Designing a nanobody against a DUF2750 domain-containing protein

The target is a DUF2750 domain-containing protein from a Porticoccaceae bacterium.

Target sequence: MELLSDSFQENLDRLIVESLQLGCVWGLRDKSNNWAMVPSSLNNDIDVIPLWSAQKLASAVCNGQWNIYTPVAIDIEEFMDDWLPGMHSDLLLVGVNWNIDLQGEEIEPLDLLEEFEDELE

Starting nanobody, with residues numbered sequentially along the chain: QVKLQESGGGLVQPGGSLRLSCASSVPVRDFRLMGWYRQAPGKQRELVAGIYRIGILNYADSVKGRFTISRDDAKNTVFLQMNSLTTEDTAVYYCNAQLIEGNTITDYWGQGTQVTVSS

Predicted structure:
């Protein structure tokens, strides 16, 4: 598993391709089973749920104030069928393969769903 | 005509617990996000806890592990269980609910309930 790129497009492509290959995406949960999220850098009224294409990428951010989180897999069919439409309905965003400094881009859930669907054609 | 009614505030000693309730005049499942904010004297109002319609939870770092938000669709109510209270939790607690109306997010607020943590 190679280190993340500085390129948003490359990290997005990894999220799509690797998650389909592995059958899941990875989020972070604390001991109370809450998912990690932060306010969007573009609109503080909207939350972003960061997600990773591999467990090791998600584990790499579980330090400092985020040492309370543990990587948790979300099944890829559940993600595409339930999470992305539900997140869209609730105006939540996806953080795409954020690096160890929690830096990365945000994407709208239905745009991400379209990318997944395009890859499966 | 969204109306939110808080209850359950009061005076409690440090280390104690309180349970806040927020009853809604409309079904709680209609809101994008429901939750609790608090404002201490001289401070800005801050998020305490929220619950999205799809069930995802959001807590302020200062309350994680001590506070629990929950939603009861049948009772049309959102709850905040507050444990291990400290004097820093003293504030007016406001219920908040958000609807998506057209292109905007509209906030509705309760009147607030005072929580005072004091010896």
């Amino acid at each position: 598993m190679e280190l993340l790129s500085d390129s948003f497009q490359e990290n997005l492509d990894r999220l799509i391709v690797e998650s389909l290959q592995l059958g899941c995406v990875w989020g972070l949960r604390d001991k109370s089973n809450n998912w990690a999220m932060v306010p969007s850098s573009l609109n503080n009224d909207i939350d972003v749920i960061p997600l990773w294409s591999a467990q090791k990428l998600a584990s790499a951010v579980c330090n400092g104030q985020w040492n309370i989180y543990t990587p948790v897999a979300i099944d890829i069919e559940e993600f595409m069928d339930d999470w992305l439409p539900g997140m869209h309905s609730d105006l939540l965003l996806v953080g795409v393969n954020w690096n160890i400094d929690l830096q990365g881009e945000e994407i709208e859930p239905l745009d991400l769903l379209e990318e997944f669907e395009d890859e499966l054609e | 005509q969204v109306k939110l009614q808080e209850s359950g505030g009061g005076l409690v000693q440090p280390g104690g617990s309180l349970r806040l309730s927020c009853a809604s005049s409309v079904p709680v499942r209609d809101f994008r996000l429901m939750g609790w904010y608090r404002q201490a004297p001289g401070k800005q109002r801050e998020l305490v806890a929220g619950i999205y319609r799809i069930g995802i939870l959001n807590y302020a770092d200062s309350v994680k592990g001590r506070f629990t938000i929950s939603r009861d669709d049948a009772k049309n109510t959102v709850f905040l269980q507050m444990n291990s209270l400290t004097t820093e939790d003293t504030a007016v607690y406001y219920c908040n609910a958000q609807l998506i109306e057209g292109n905007t997010i509209t906030d509705y607020w309760g009147q607030g309930t005072q929580v005072t943590v004091s010896s």

All structures and binding effects described here are computed predictions, not experimental measurements.

1. Think of R32K as a predicted downgrade to binding. In the starting nanobody, our first working design, R32 of CDR1 lies against the target's D90 and L91 and hydrogen-bonds to their backbone. The lysine variant yields no reliable model of the complex, so we can reason only from what is removed. Lysine keeps the positive charge but is shorter and lacks arginine's flat guanidinium group, which can donate hydrogen bonds in several directions. Charge alone appears insufficient here, and R32 stays.

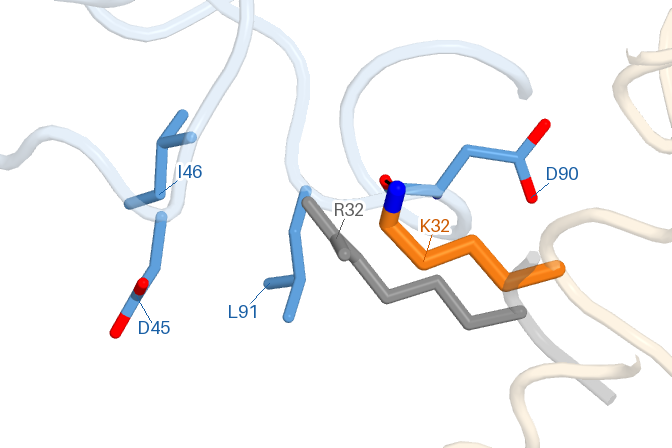
The R32K swap near target residues D45, I46, D90 and L91, with the old side chain in gray, the new one in orange and the target's residues in blue. Each close-up shows one of several predicted models, with close polar atoms joined by dashes; the text counts only contacts that most of the models share.

2. Variant Y52F has lower predicted affinity for the target than the working design. Y52, in CDR2, rests against the target's M37, D90 and L92 and makes a hydrogen bond to its D47. With phenylalanine, the binder cannot be placed on the target with confidence. The two side chains differ only by a hydroxyl group, so the natural inference is that the bond to D47 matters. We keep the tyrosine.

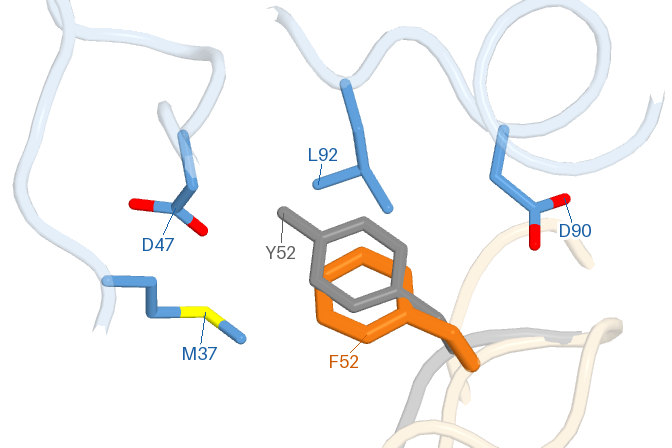
The Y52F swap with target residues M37, D47, D90 and L92.

3. Next comes I100M, and predicted affinity worsens. I100, in CDR3, makes a hydrophobic contact with the target's L91. Methionine is also hydrophobic, though unbranched and more flexible, yet the variant gives no dependable binding geometry. A stiffer side chain may suit this spot, but the contacts do not establish the cause. The swap is dropped.

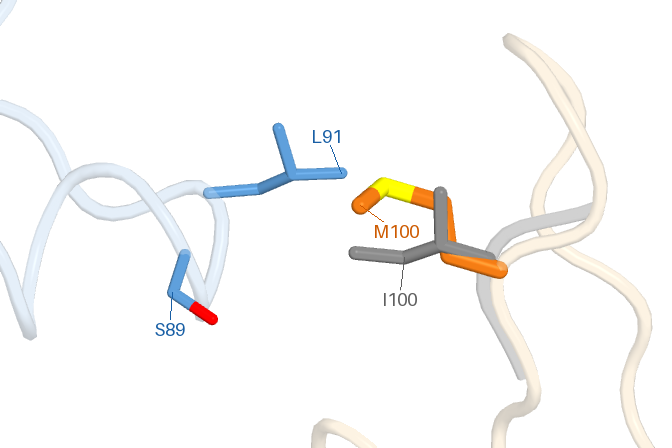
The I100M swap beside target residues S89 and L91.

4. Think of I54M as a large upgrade to predicted binding. I54, in CDR2, sits against G86, M87 and D90 on a target helix, and its backbone hydrogen-bonds to D90. Methionine preserves all of this and also reaches the target's W83. Glycine has no side chain, so G86 leaves room on the helix surface, and a long, flexible residue can lie across it to meet the tryptophan ring. That added nonpolar contact is the likely source of the gain. M54 joins the working design.

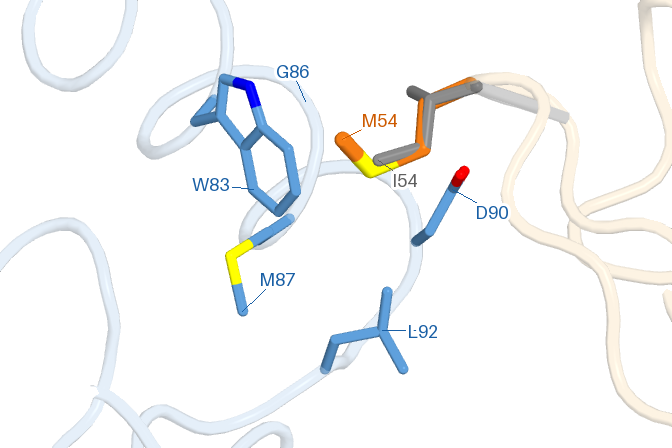
The I54M swap with target residues W83, G86, M87, D90 and L92.

5. Variant R53Y has far lower predicted affinity than the working design. R53, in CDR2, forms a salt bridge with the target's D90 and hydrogen-bonds to S89, including its backbone. The binder's own backbone at this position also bonds to D90. No trustworthy complex emerges with tyrosine, which cannot offer a positive charge and is poorly shaped to reproduce arginine's hydrogen bonds. Losing this polar network probably explains the size of the drop, so R53 remains.

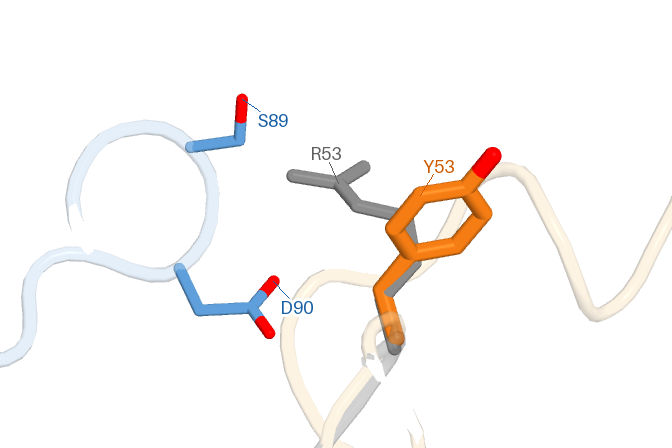
The R53Y swap next to target residues S89 and D90.

6. With Y52W, predicted affinity worsens. Tryptophan touches the same target residues as the tyrosine, M37, D90 and L92, but makes no hydrogen bond to D47. The rest of the interface shifts too. The binder's R32 loses contact with L91, its R53 loses the backbone bond to D90, and its D61 comes near the target's like-charged D30. New contacts, from binder I56 to target M37 and from the backbone of binder Y59 to target N34, evidently do not compensate. As with phenylalanine, an aromatic ring without the bond to D47 seems to fall short, and Y52 stays.

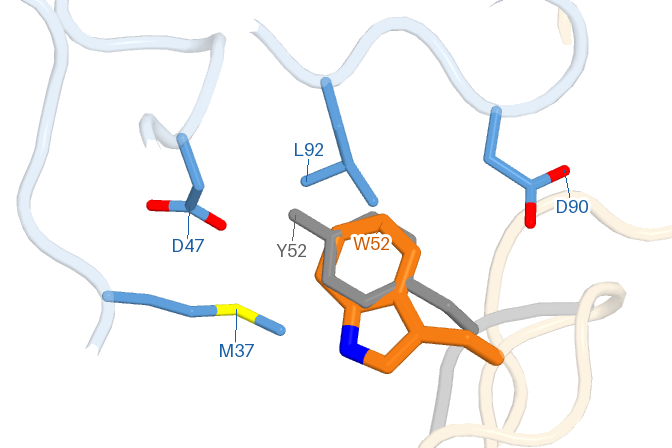
The Y52W swap with target residues M37, D47, D90 and L92.

7. Think of N58W as a downgrade to modelled binding. N58, in CDR2, lies against the target's M37. Tryptophan is much larger, yet it only grazes M37 and N34. Extra hydrophobic surface is useful when the partner offers a matching surface to bury it against, and here the ring seems to find none. The working design is unchanged.

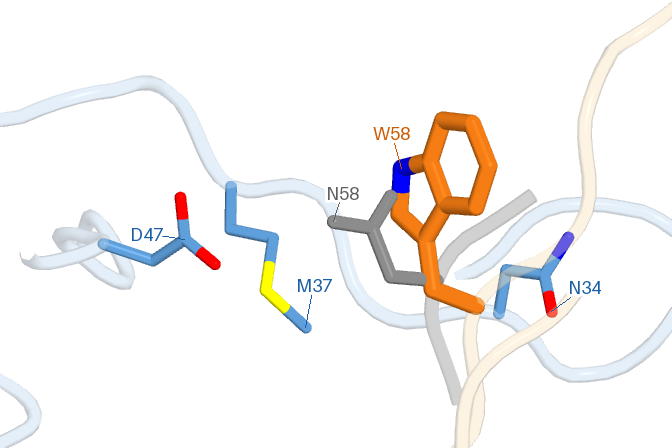
The N58W swap near target residues N34, M37 and D47.

8. Variant Y52R falls far below the working design in predicted affinity. On paper, arginine could pair with the target's D47 or D90, both of which the tyrosine contacts. The model, however, finds no convincing way to seat this variant. The tyrosine also lies against the nonpolar L92 and M37, where a flexible, charged side chain is probably a poor substitute for a ring. A nearby acid is not reason enough to install a base, and we retain Y52.

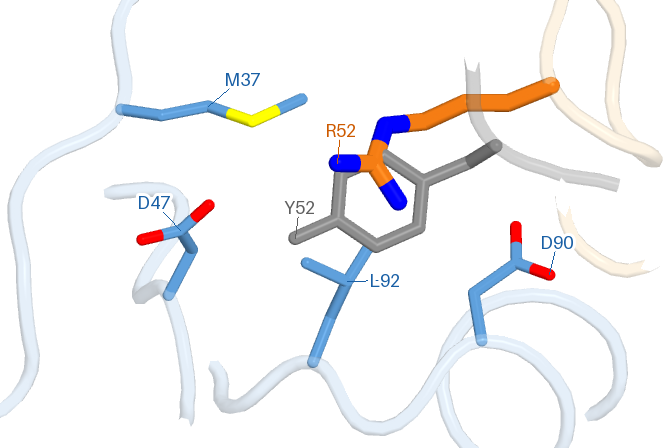
The Y52R swap with target residues M37, D47, D90 and L92.

9. The next swap is I56W, and predicted affinity worsens sharply. In the working design, I56 of CDR2 lightly brushes a hydrophobic patch made of the target's W35, M37, I49, W83 and L92. Tryptophan presses more firmly against M37, I49, W83, G86, M87 and L92, and the binder's N58 gains a hydrogen bond to D47. But its neighbors pay: binder M54 loses M87, R53 loses its backbone bond to D90, and the framework residue K64 loses a salt bridge with the target's D30. The bulky ring appears to make room by disturbing other interactions. More contact at one position need not mean a better interface, and the swap is discarded.

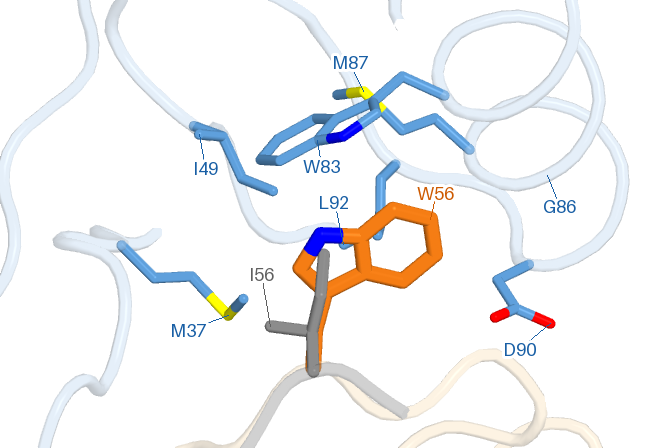
The I56W swap among target residues M37, I49, W83, G86, M87, D90 and L92.

10. Think of I56A as a large downgrade to predicted binding. This variant has no reliably modelled complex. Alanine is presumably too short to reach the patch around the target's W35 and W83, which suggests that isoleucine's light contacts there are worth having. Since both a much larger and a much smaller residue fare badly, position 56 appears to select for size. I56 stays.

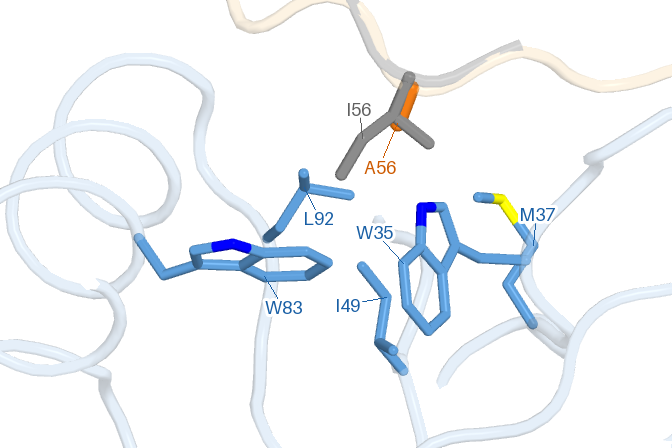
The I56A variant laid onto the earlier design's pose, with target residues W35, M37, I49, W83 and L92.

11. Variant N58K has higher predicted affinity than the working design. Asparagine contacts only the target's M37. Lysine keeps that contact, extends to the target's D47 and forms a salt bridge with it. Its chemistry suits both partners, with a hydrocarbon stem for the methionine and a charged tip for the aspartate. The binder's Y52 loses its own contact with M37, but the new ion pair seems to outweigh this. K58 is carried forward alongside M54.

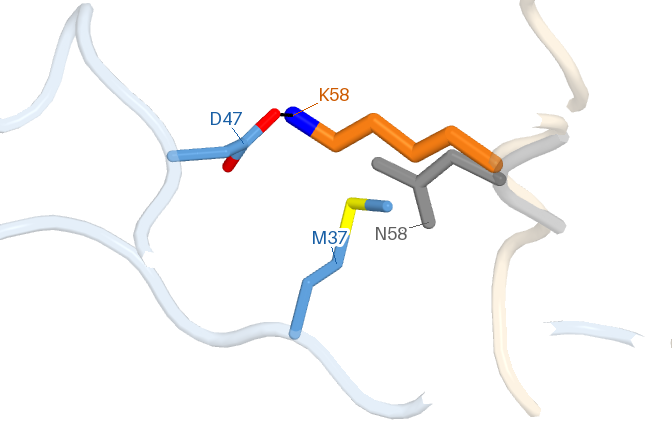
The N58K swap with target residues M37 and D47.

12. With Y59W, predicted affinity is roughly maintained. Y59, in CDR2, rests against N34 in a target loop. Tryptophan does the same and adds a hydrogen bond to N34, while the binder's Y52 regains M37. These additions bring no clear benefit, perhaps because a hydrogen bond to a loop residue can simply replace one to water. Either aromatic residue seems acceptable, and the working design keeps Y59.

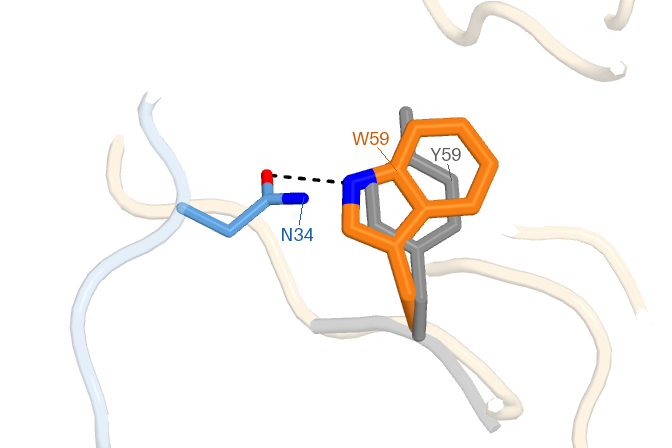
The Y59W swap beside target residue N34.

13. Think of K58E as a large downgrade to computed binding. Glutamate still touches the target's M37, but the salt bridge is gone and a negative charge now sits close to the target's D47. The binder's Y52 and I56 both gain contact with M37 without rescuing the variant. Reversing the charge turns attraction into repulsion, which supports the idea that lysine helps mainly through its pairing with D47. We keep K58.

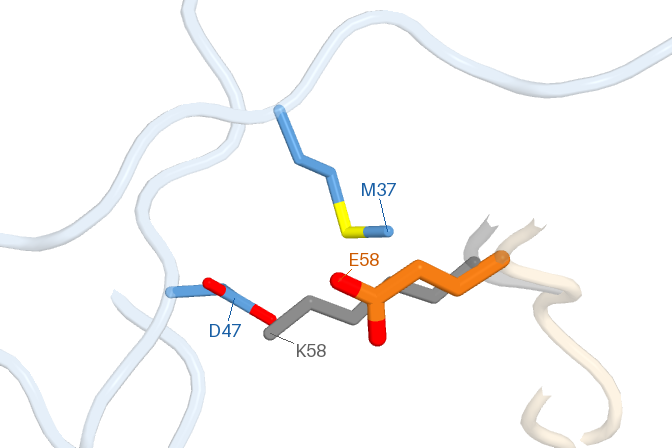
The K58E swap with target residues M37 and D47.

14. Variant R32V has lower expected affinity than the working design. Valine still touches the target's D90, but it loses L91 and the hydrogen bonds to the backbone of both residues. Elsewhere, the binder's Y52 picks up M37. A short nonpolar side chain has neither the reach nor the donors of arginine. Together with the lysine result, this suggests that the position benefits from the guanidinium group at the end of a long stem. R32 is retained.

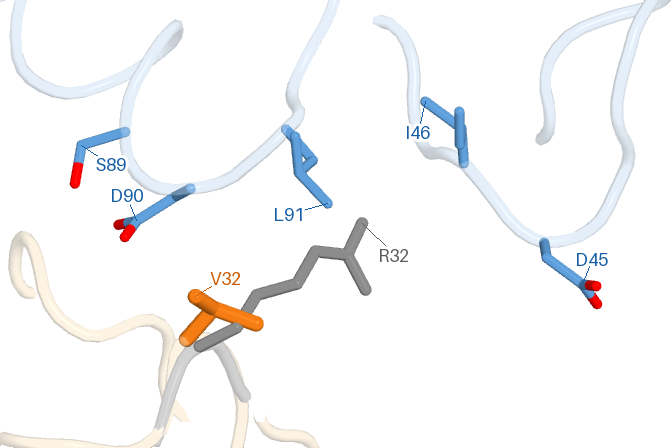
The R32V swap near target residues D45, I46, S89, D90 and L91.

15. Next is M54K, and predicted affinity worsens greatly. Lysine keeps the contacts with the target's W83 and G86 and the backbone bond to D90, and it even forms a salt bridge with the target's D82. However, it no longer lies against M87 or D90, and the binder's I56 loses W83. Both isoleucine and methionine touch M87, so the likely lesson is that this site values nonpolar packing more than a new ion pair. Compare position 58, where lysine adds a salt bridge while keeping its contact with M37. M54 stays.

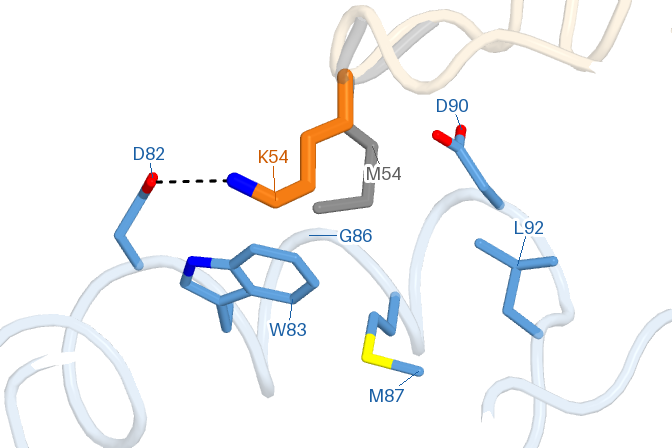
The M54K swap with target residues D82, W83, G86, M87, D90 and L92.

16. Think of I100Y as a neutral swap for predicted binding. Tyrosine lies against the target's L91, just as isoleucine does, and gains no other partner. The position evidently accepts side chains of quite different shape. Both are less flexible than methionine, which fared worse in an earlier working design, but the contacts cannot tell us whether that is the reason. I100 remains.

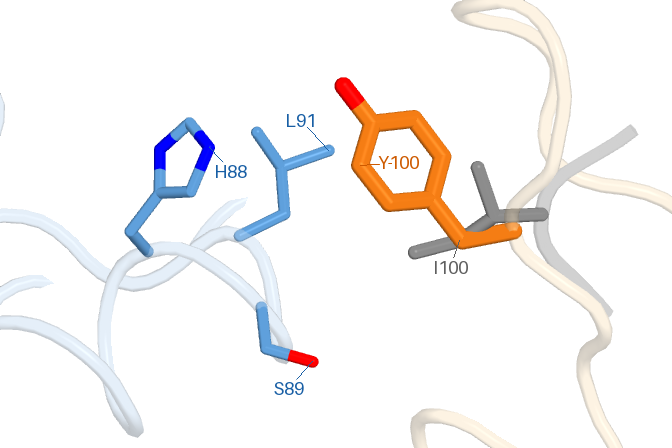
The I100Y swap beside target residues H88, S89 and L91.

17. Variant Y52I has far lower predicted affinity than the working design. At this stage, Y52 hydrogen-bonds to the target's D47 and rests against its D90 and L92. The isoleucine variant cannot be modelled on the target with any certainty. It offers neither a ring nor a hydroxyl, and the losses with phenylalanine, tryptophan and arginine likewise suggest that the site needs the two together. Y52 stays.

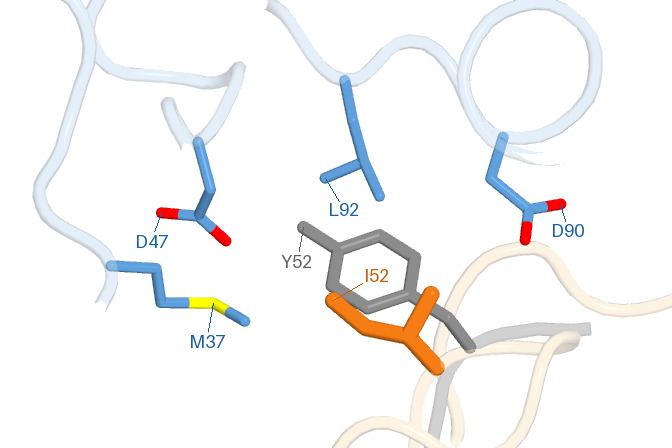
The Y52I swap with target residues M37, D47, D90 and L92.

The best design overall is the starting nanobody with I54M and N58K. It is predicted to bind far better than the start, and its interface is modelled with confidence.

Final sequence: QVKLQESGGGLVQPGGSLRLSCASSVPVRDFRLMGWYRQAPGKQRELVAGIYRMGILKYADSVKGRFTISRDDAKNTVFLQMNSLTTEDTAVYYCNAQLIEGNTITDYWGQGTQVTVSS

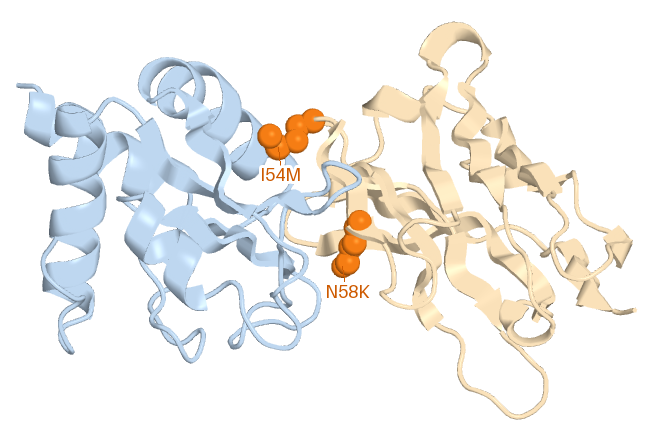
The whole final complex, with the target in pale blue, the binder in pale orange and the side chains that differ from the start as orange spheres.

What does this target want from a binder? The predictions favor an interface carried mainly by CDR2, with help from CDR1, and centered on the target's D90. They favor arginine at binder position 53, for a salt bridge with D90 and a hydrogen bond to the backbone of S89, and arginine at 32, for the backbone of D90 and L91. The target's D47 is best served by tyrosine at 52, whose ring also covers L92, and by a positively charged lysine at 58.

On the nonpolar surface, the predictions favor methionine at binder position 54, spanning the target's W83, G86 and M87, and a medium-sized isoleucine at 56, against W35 and W83. There is more latitude at 59, where tyrosine or tryptophan meets the target's N34, and at 100, where isoleucine or tyrosine joins the binder's I105 against L91.

The predictions argue against replacing R32, Y52 or R53, and against a charge at 54, tryptophan or alanine at 56, an acid or a bulky ring at 58, and methionine at 100. Across these variants, they favor new contacts that leave the bonds to D90 and D47 and the packing against M87 intact.